A lone tyrosine on a β-strand marked the binding site on the target, large ribosomal subunit protein bL25 from Clostridium. Small hydrophobic side chains lay beside it, with polar and charged residues around them.

Target sequence: MPVDNILALERSSNAKKIRREGFIPGIIYGQDFEAKSVQFDFLELNKLLKDNTKTSRFKVNIGNSSTRCIVKEIQRDSATGKLIHIDMQSISENEEIKIKVPITFTGKRMIESKNLMIENYLTELELSGKMKYMPEGIEIDVEDKELGDKIIVSDIIIDSNLEVLDDKDEVVALISSAKQQEIDEDETEEVLTPEE

Starting 88-residue minibinder: MKKKIKQLSEDRKVVLFIGVNKEDKDGFVIVLLIDKDGNILGASYIEYDDEAIDNQPFILDKMPKPLTKEEKEELFKEILKEFEKELQ

The predicted pose of the binder on its target:
């Protein structure tokens, strides 16, 4: 599992000092969250951002409390690429929100072993509801799928407290044939290129 | 850290969080631009010291983009006023 939480310390020292001490300054703000100037451990923050390249939702622990945040902006030194500052928005657990969550597949190795492929038409699912019910992502097991099988939005099982905003009949993925061009090119191209 | 609220129009307000460190002669401000429904339209975190605060263009450039130049200038006056007050 990627790292999904991080410790934030409220910051009272200037950014130059804390960066020398191995911290990255940031802010956390939100509708129901009084804005705070914070600092994060440099190594922990870099690991968090690296492990969650496709999603930016994190649980942030501050003192004795925690809040769910999304990354709003990352500032980097143009010369070195090192993190300078991070902005996060706190989303309360009961806040109604519309977000897109990624769709990923498991069992792809079985599909590939059958010389099949997954044609992915919808990579994210848009959900509406309270933040506390939101999943980090949607996993679809395709291990037992066959040529010509399709997965539509209505096939996806979602918490009953959430509304799926995508059309229920929209195609998420299609199982199709992957093979042939490599084999045909090796053999047929030599045959089909006559001495003419 | 001081919290200040400035109503810009019927539909928009700014919340400022201003921190000043007297010992190091530096500070920060968080600028939140919020609509009448509580949605955050823009946010900025601005760090400065006693030299940087005198460079108004760099401070204004870091404020949330939906703010007008006139609005940014008014906010800067508040930030500078609080910085100078705390350093007395």
């Amino acid at each position: 599992m990627p790292v999904d939480n991080i410790l934030a310390l409220e910051r009272s020292s200037n950014a130059k000092k804390i960066r020398r001490e191995g911290f990255i300054p940031g802010i956390i703000y939100g509708q129901d969250f009084e804005a705070k100037s914070v600092q994060f451990d440099f190594l922990e923050l870099n690991k968090l951002l690296k492990d969650n390249t496709k999603t930016s939702r994190f649980k942030v622990n501050i003192g004795n409390s925690s809040t769910r945040c999304i990354v709003k902006e990352i500032q980097r030194d143009s010369a070195t690429g090192k993190l300078i500052h991070i902005d996060m928005q706190s989303i309360s657990e009961n806040e109604e929100i519309k977000i897109k969550v990624p769709i990923t597949f498991t069992g792809k190795r079985m599909i590939e072993s059958k010389n099949l492929m997954i044609e992915n038409y919808l990579t994210e699912l848009e959900l509406s509801g309270k933040m506390k019910y939101m999943p980090e992502g949607i996993e679809i097991d395709v291990e037992d799928k066959e040529l010509g099988d399709k997965i539509i939005v209505s096939d996806i099982i979602i918490d009953s407290n959430l509304e799926v905003l995508d059309d229920k009949d929209e195609v998420v993925a299609l199982i199709s044939s992957a093979k042939q061009q490599e084999i045909d090119e090796d053999e047929t191209e030599e045959v089909l290129t006559p001495e003419e | 850290m001081k919290k200040k609220i400035k109503q810009l129009s019927e539909d928009r307000k700014v919340v400022l969080f201003i921190g000043v460190n007297k010992e190091d002669k530096d500070g920060f401000v968080i600028v939140l631009l919020i609509d009448k429904d509580g949605n955050i339209l823009g946010a900025s975190y601005i760090e400065y010291d006693d030299e940087a605060i005198d460079n108004q263009p760099f401070i204004l450039d870091k404020m949330p983009k939906p703010l007008t130049k006139e609005e940014k200038e008014e906010l800067f006056k508040e930030i500078l006023k609080e910085f100078e007050k705390e350093l007395q």

All structures and binding outcomes here were computational estimates, and none was measured. In the starting model, binder strands 2 to 4 and a connecting loop faced the target, with binder Leu32, Ile40 and Ala43 gathered around target Tyr29. Each mutant was built on the current lead, initially this design, and compared with it. All edits were to the binder.

## Mutant 1: p.Leu32Phe

Leu32, on binder strand 3, rested against target Tyr29. Replacing it with phenylalanine weakened predicted binding, and the edit was dropped. The complex could not be modelled reliably, but the ring may have been too bulky for the space beside the tyrosine.

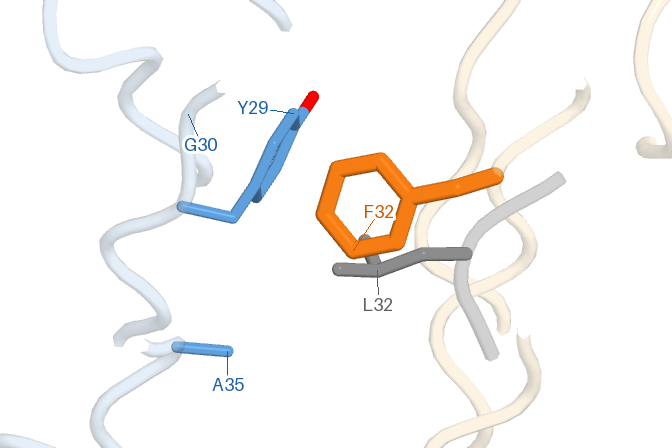
The p.Leu32Phe edit, with the old side chain in gray, the new one in orange, and target Tyr29, Gly30 and Ala35 in blue. In every panel, a dashed line is a polar contact in that particular model; some don't hold up in repeat predictions, and the text doesn't count them.

## Mutant 2: p.Asn21Asp/p.Leu32Ile

Asn21 on strand 2, which had no stable target contact, became aspartate, while Leu32, against target Tyr29, became isoleucine. The pair was expected to help, and this mutant became the current lead. Ile32 still met Tyr29, Asp21 remained without a partner, and binder Glu47 gained a hydrogen bond to the backbone of target Ala15. Extra negative charge may have suited the target's nearby basic residues, though this comparison did not separate the edits.

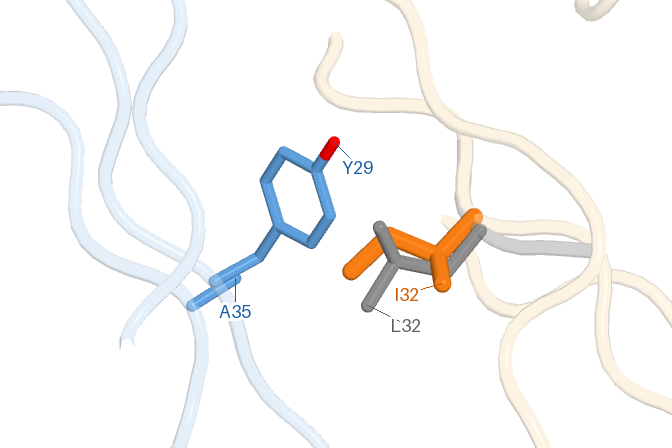
The p.Leu32Ile edit beside target Tyr29 and Ala35.

## Mutant 3: p.Phe17Ile

Isoleucine replaced Phe17, whose ring reached from strand 2 to target Glu34 and Ala35. Predicted binding was far weaker, and Phe17 stayed. No dependable binding arrangement emerged. A shorter, branched side chain probably could not cover this target loop as the flat ring had.

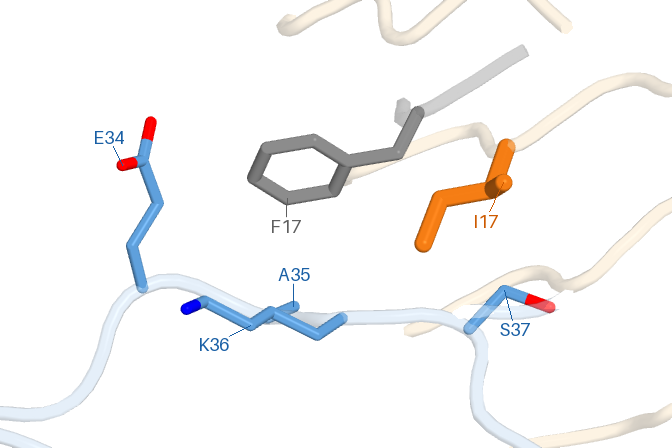
The p.Phe17Ile edit with target Glu34, Ala35, Lys36 and Ser37.

## Mutant 4: p.Asp21Tyr

Asp21, still without a regular partner on the target, was changed to tyrosine. This was expected to hurt badly and was not kept. The binder's placement became uncertain, so contacts offered no explanation. Lost charge and added bulk were both plausible causes.

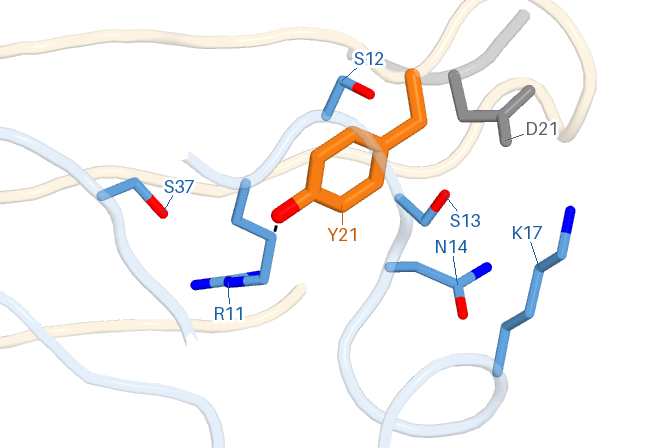
The p.Asp21Tyr edit with target residues including Arg11, Asn14 and Lys17.

## Mutant 5: p.Asp26Ser

On strand 3, Asp26 lay against target Asn14 and hydrogen-bonded to it. With serine there, predicted binding was weaker, so the aspartate remained. Ser26 made no lasting contact, binder Ile30 lost target Ala35, and binder Glu47 lost its bond to target Ala15. Serine was probably too short to hold this edge of the interface.

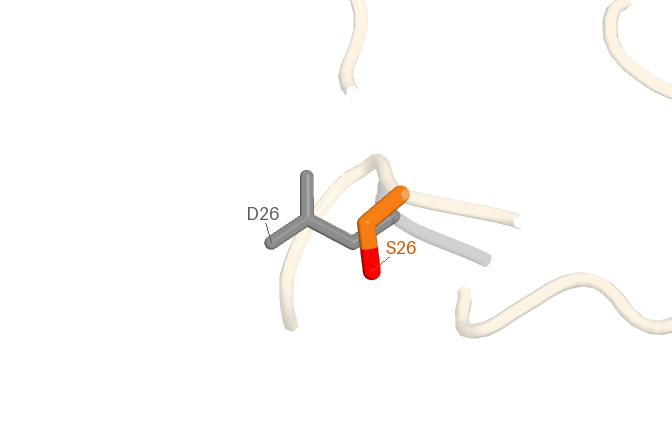
The p.Asp26Ser edit, with the old binder laid onto the new pose.

## Mutant 6: p.Ile30Glu

Ile30 sat on strand 3 against target Ile27, Ala35, Lys36 and Ser37. Glutamate in its place was expected to hurt, and the current lead stood. The mutant had no trustworthy pose. Burying a carboxylate against the nonpolar Ile27 and Ala35 likely carried a cost in lost hydration.

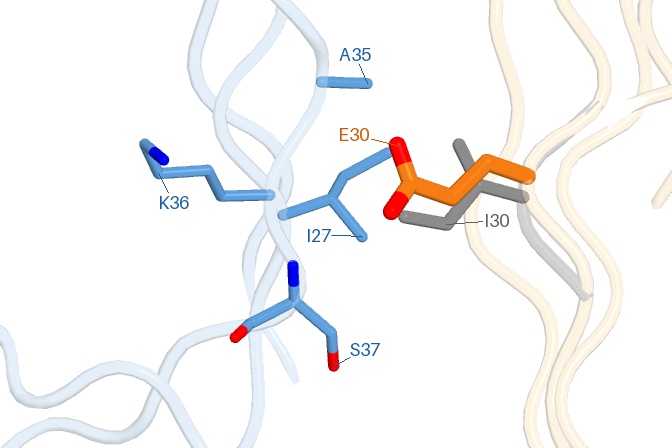
The p.Ile30Glu mutant laid onto the earlier pose, with target Ile27, Ala35, Lys36 and Ser37.

## Mutant 7: p.Asp26Tyr/p.Ala43Val

Tyrosine replaced Asp26, the partner of target Asn14, and valine replaced Ala43, which touched target Tyr29 from strand 4. Predicted binding was essentially unchanged, and neither edit was carried forward. Tyr26 hydrogen-bonded to target Arg11 and leaned on Ser13 and Asn14, while Val43 stayed on Tyr29. Unlike serine, tyrosine may have made up for the aspartate's contacts, although opposing effects of the two edits could also have cancelled.

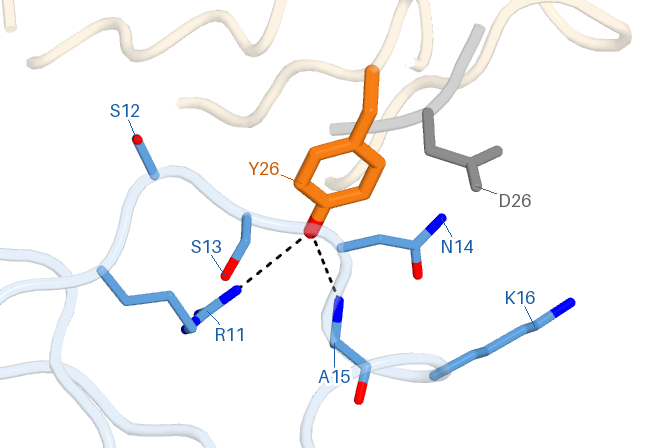
The p.Asp26Tyr edit beside the target stretch from Arg11 to Lys16.

## Mutant 8: p.Asp49Trp

Asp49, in a binder loop, only grazed target Lys16. Tryptophan there gave weaker predicted binding and was discarded. The large ring found no stable contact, and binder Glu47 lost its hydrogen bond to the target Ala15 backbone. Even a marginal acid may have offered useful attraction to this lysine-bearing helix.

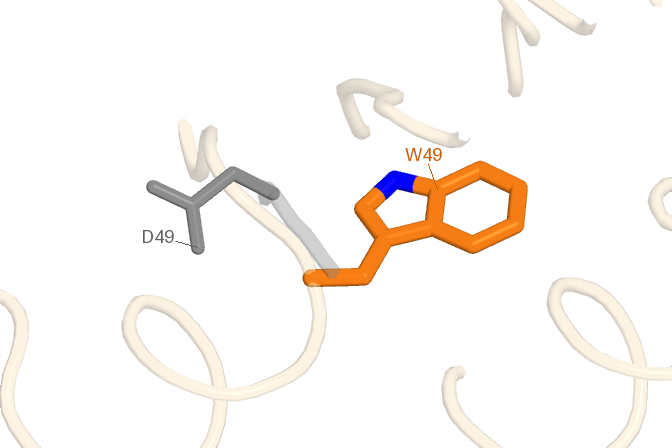
The p.Asp49Trp edit, with the old binder superimposed on the new pose.

## Mutant 9: p.Glu47Phe/p.Lys62Gln

Glu47 on strand 4 touched target Ala15, hydrogen-bonded to its backbone and formed a salt bridge with target Arg19. Binder loop residue Lys62 lay against target Gln75 and hydrogen-bonded to it. Changing them to phenylalanine and glutamine was expected to hurt severely, and both edits were dropped. The model settled on no reliable complex. Phenylalanine could not reproduce the acid's polar bonds, a likely cost, but the loss of Lys62 may also have mattered.

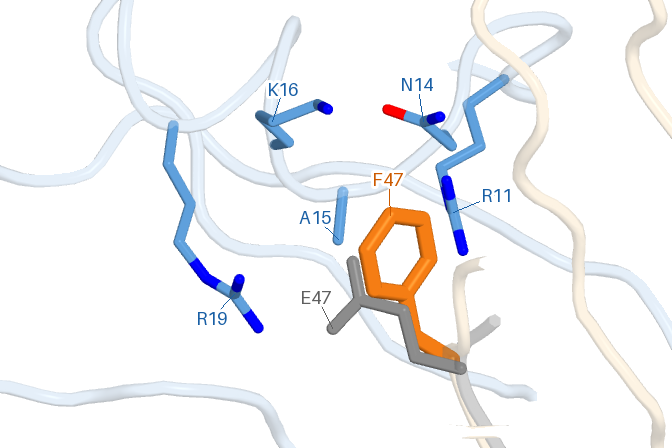
The p.Glu47Phe edit laid onto the earlier pose, with target residues including Ala15, Lys16 and Arg19.

## Mutant 10: p.Phe17Arg/p.Glu47Lys

Basic residues replaced both Phe17, which covered target Glu34 and Ala35, and Glu47, which engaged target Ala15 and Arg19. Predicted binding was much weaker, leaving the current lead in place. New contacts could not be assigned with confidence. Losing the ring and bringing a positive charge toward target Lys16 and Arg19 could each have contributed.

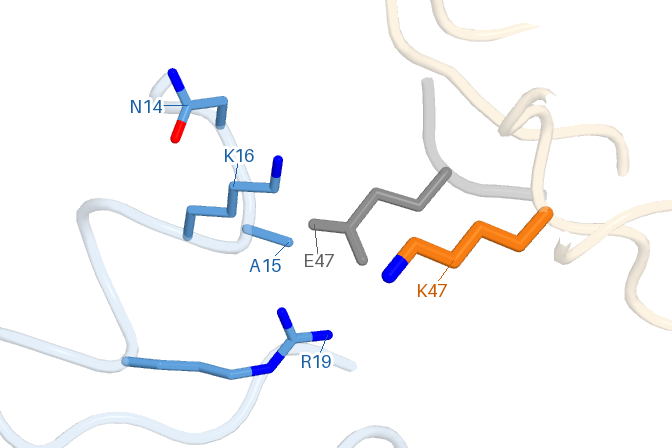
The p.Glu47Lys edit with target Asn14, Ala15, Lys16 and Arg19.

## Mutant 11: p.Tyr45Glu

Tyr45 on strand 4 hydrogen-bonded to target Arg11 and pressed against Arg11, Ile27 and His85. With glutamate in its place, predicted binding was stronger, and the edit joined the current lead. Glu45 kept the Ile27 contact, formed a salt bridge with Arg11 and hydrogen-bonded to target Ser37 and His85. Binder Ile59 also picked up target Gln75. A carboxylate apparently matched this cluster of hydrogen-bond donors better than a neutral phenol did.

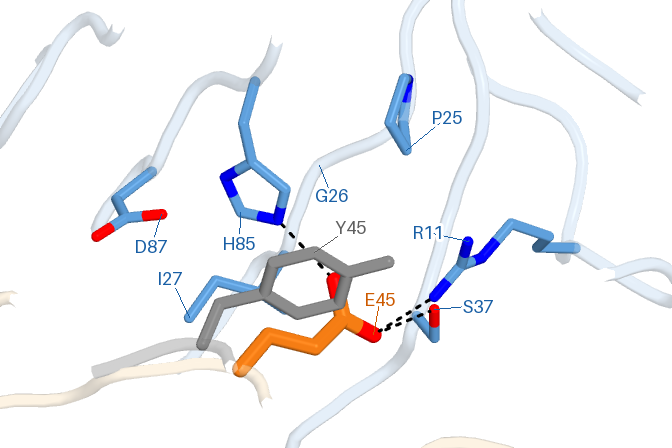
The p.Tyr45Glu edit among target residues including Arg11, Ile27, Ser37 and His85.

## Mutant 12: p.Gly19Phe

Gly19 on strand 2 had no consistent contact with the target. Adding a phenylalanine side chain was expected to hurt, so glycine was retained. The ring gained no steady partner. Elsewhere, binder Asp26 stopped resting on target Asn14 and paired with Lys17, while binder Glu47 met Asn14. These changes did not clearly explain the result.

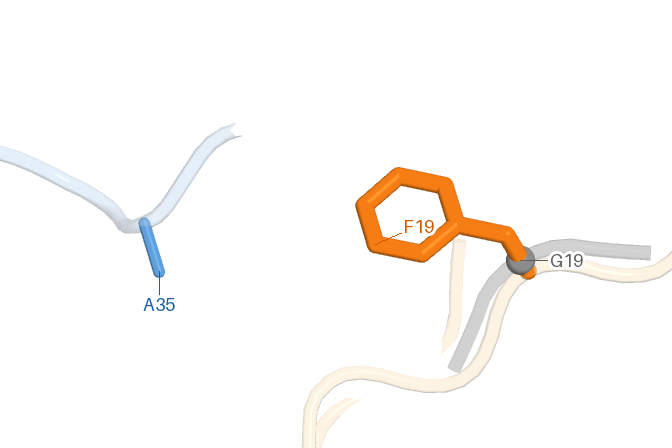
The p.Gly19Phe edit near target Ala35.

## Mutant 13: p.Gly38Tyr

Tyrosine replaced Gly38, a loop residue whose backbone hydrogen-bonded to target Gln31. Predicted binding became far weaker, and the edit was set aside. Tyr38 rested on Gln31 without that bond, and the binder shifted. Its Phe17 left target Glu34 and reached Lys36 and Ser37, its Asp26 lost target Asn14, and its Lys3 paired with Glu34. Glycine may have allowed a loop shape that tyrosine could not easily adopt.

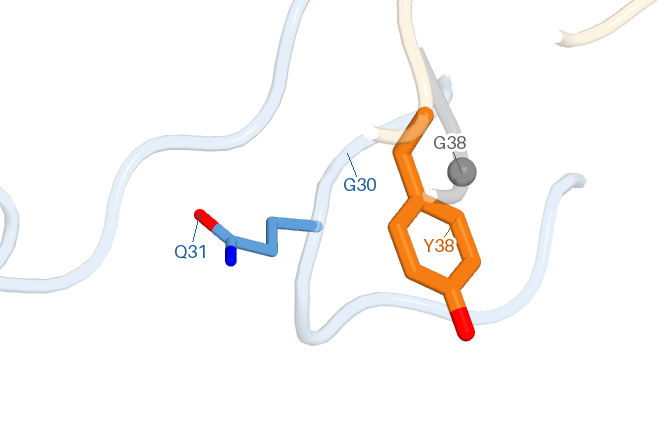
The p.Gly38Tyr edit near target Gly30 and Gln31, with the old binder laid onto the new pose.

## Mutant 14: p.Asn39Ser

The next loop residue, Asn39, made only glancing contact with target Gln31 in the current lead. Serine was expected to hurt greatly and was not adopted. It brushed Gln31 just as lightly, yet binder Asp26, Phe28 and Ile30 lost packing against target Asn14, Arg11 and Lys36, respectively. The local contact did not explain so large an effect; asparagine perhaps supported the loop's shape.

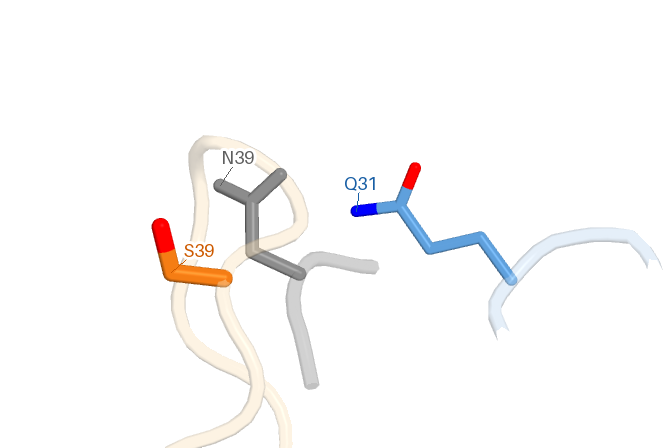
The p.Asn39Ser edit beside target Gln31.

## Mutant 15: p.Phe17Val/p.Asp54Leu

Phe17, on target Glu34 and Ala35, became valine, and loop residue Asp54, just within reach of target Lys16, became leucine. The result was much weaker predicted binding, and neither edit was kept. Val17 scarcely reached Ala35, and Leu54 had no stable contact. Binder Phe28 lost target Arg11, and binder Ile59 lost target Glu73 and Gln75. A need for the ring would fit the other edits at position 17, though removing an acid near Lys16 may have added to the loss.

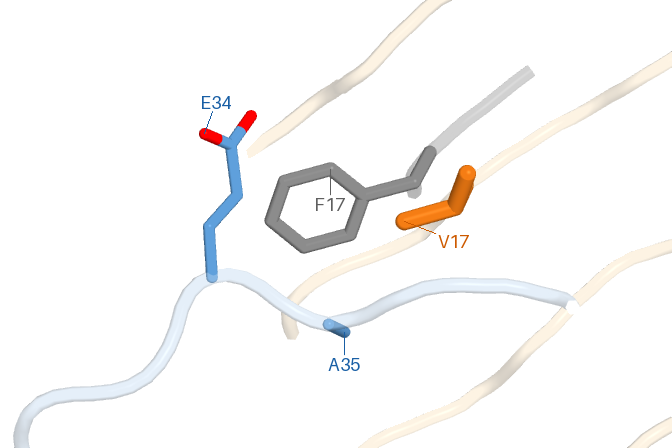
The p.Phe17Val edit with target Glu34 and Ala35.

## Mutant 16: p.Glu47Asp

In the current lead, Glu47 formed a salt bridge with target Arg11 and touched Ala15. Shortening it to aspartate was expected to help, and the edit was carried forward. Asp47 nestled against target Asn14 and Ala15 and hydrogen-bonded to the backbones of Ala15 and Lys16. Binder Asp21 and Asp26 gained salt bridges with target Lys17, Asp26 giving up Asn14, while binder Phe28 traded target Arg11 for Ser13. Backbone NH groups are exposed at the start of a helix, and the shorter acid probably fitted them more closely.

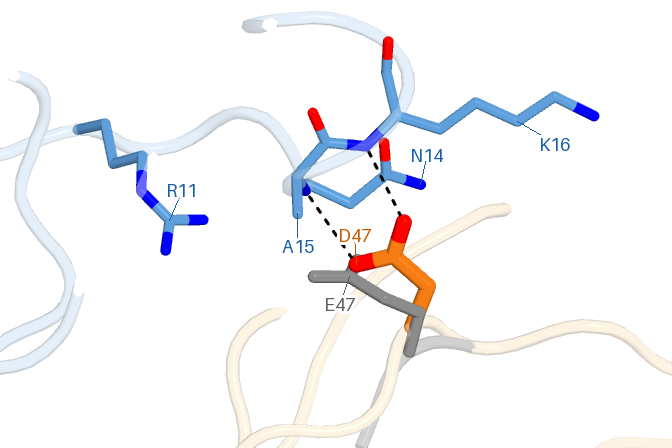
The p.Glu47Asp edit with target Arg11, Asn14, Ala15 and Lys16.

## Mutant 17: p.Ile32Leu

Ile32, by now only skimming target Tyr29 and Ala35, was returned to leucine. Predicted binding stayed about level, and the current lead kept isoleucine. Leu32 sat more fully against Tyr29, but either aliphatic residue seemed adequate. This suggested that p.Asn21Asp had supplied the gain in mutant 2, although the surrounding interface had since changed.

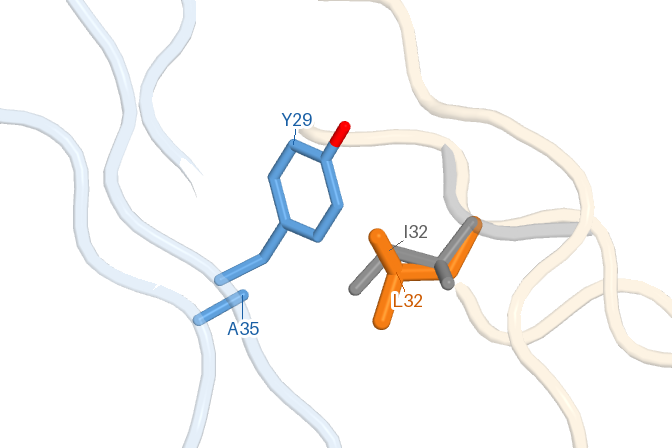
The p.Ile32Leu edit next to target Tyr29 and Ala35.

## Mutant 18: p.Asp21Glu/p.Glu45Asp

Asp21, paired with target Lys17, was lengthened, while Glu45, which engaged target Arg11, Ile27, Ser37 and His85, was shortened. Together the edits were expected to hurt substantially, and both were rejected. Both salt bridges and the His85 bond survived, but Asp45 did not reach Ile27 or Ser37. The binder moved, with its Phe17 losing target Glu34 and its Phe28 exchanging target Ser12 and Ser37 for Arg11. Since charge was conserved, side-chain length was the likely cause, at either or both positions.

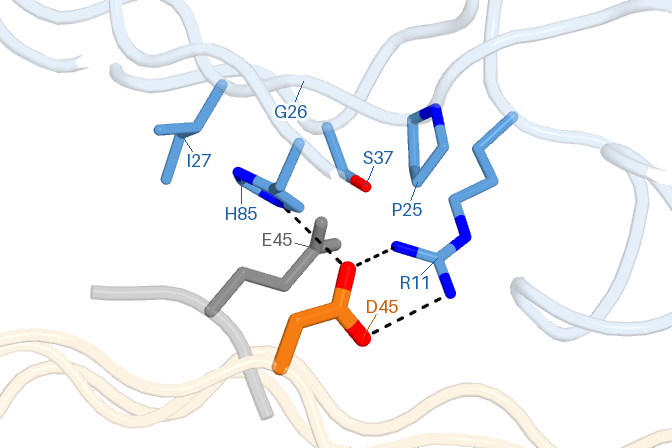
The p.Glu45Asp edit with target residues including Arg11, Ile27, Ser37 and His85.

## The resulting design and the target's preferences

Mutant 16 was the best design overall, carrying p.Asn21Asp/p.Leu32Ile/p.Tyr45Glu/p.Glu47Asp. Its predicted binding was far stronger than that of the starting design, and its interface was modelled with confidence.

Final sequence: MKKKIKQLSEDRKVVLFIGVDKEDKDGFVIVILIDKDGNILGASEIDYDDEAIDNQPFILDKMPKPLTKEEKEELFKEILKEFEKELQ

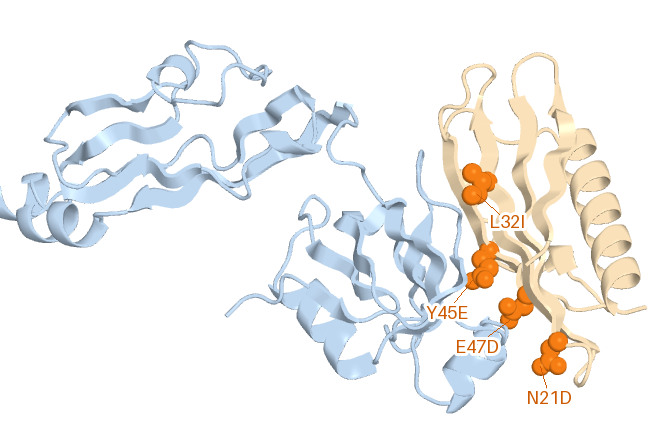
The whole final complex, with the target pale blue, the binder pale orange and side chains that differ from the start as orange spheres.

The predictions favored a hydrophobic center on the binder: an aromatic ring at position 17 over target Glu34 and Ala35, a nonpolar residue at 30 against target Ile27, and leucine or isoleucine at 32. Binder Ile40 and Ala43 covered target Tyr29, while binder Phe28 and Ile59 extended the interface, though none of these four was tested alone. The binder loop facing target Gln31 fared best with Gly38 and Asn39 intact.

Beside that center, the predictions favored acids of suitable reach. Glutamate at binder position 45 spanned target Arg11, Ser37 and His85, and aspartate at 47 met the backbone of target Ala15 and Lys16. Binder Asp21, Asp24 and Asp26 converged on target Lys17. In these models, the changes to avoid were losing the ring at 17, placing an acid at 30, trimming 26 or 39 to serine, and adding bulky aromatics at 19, 21, 32, 38 or 49.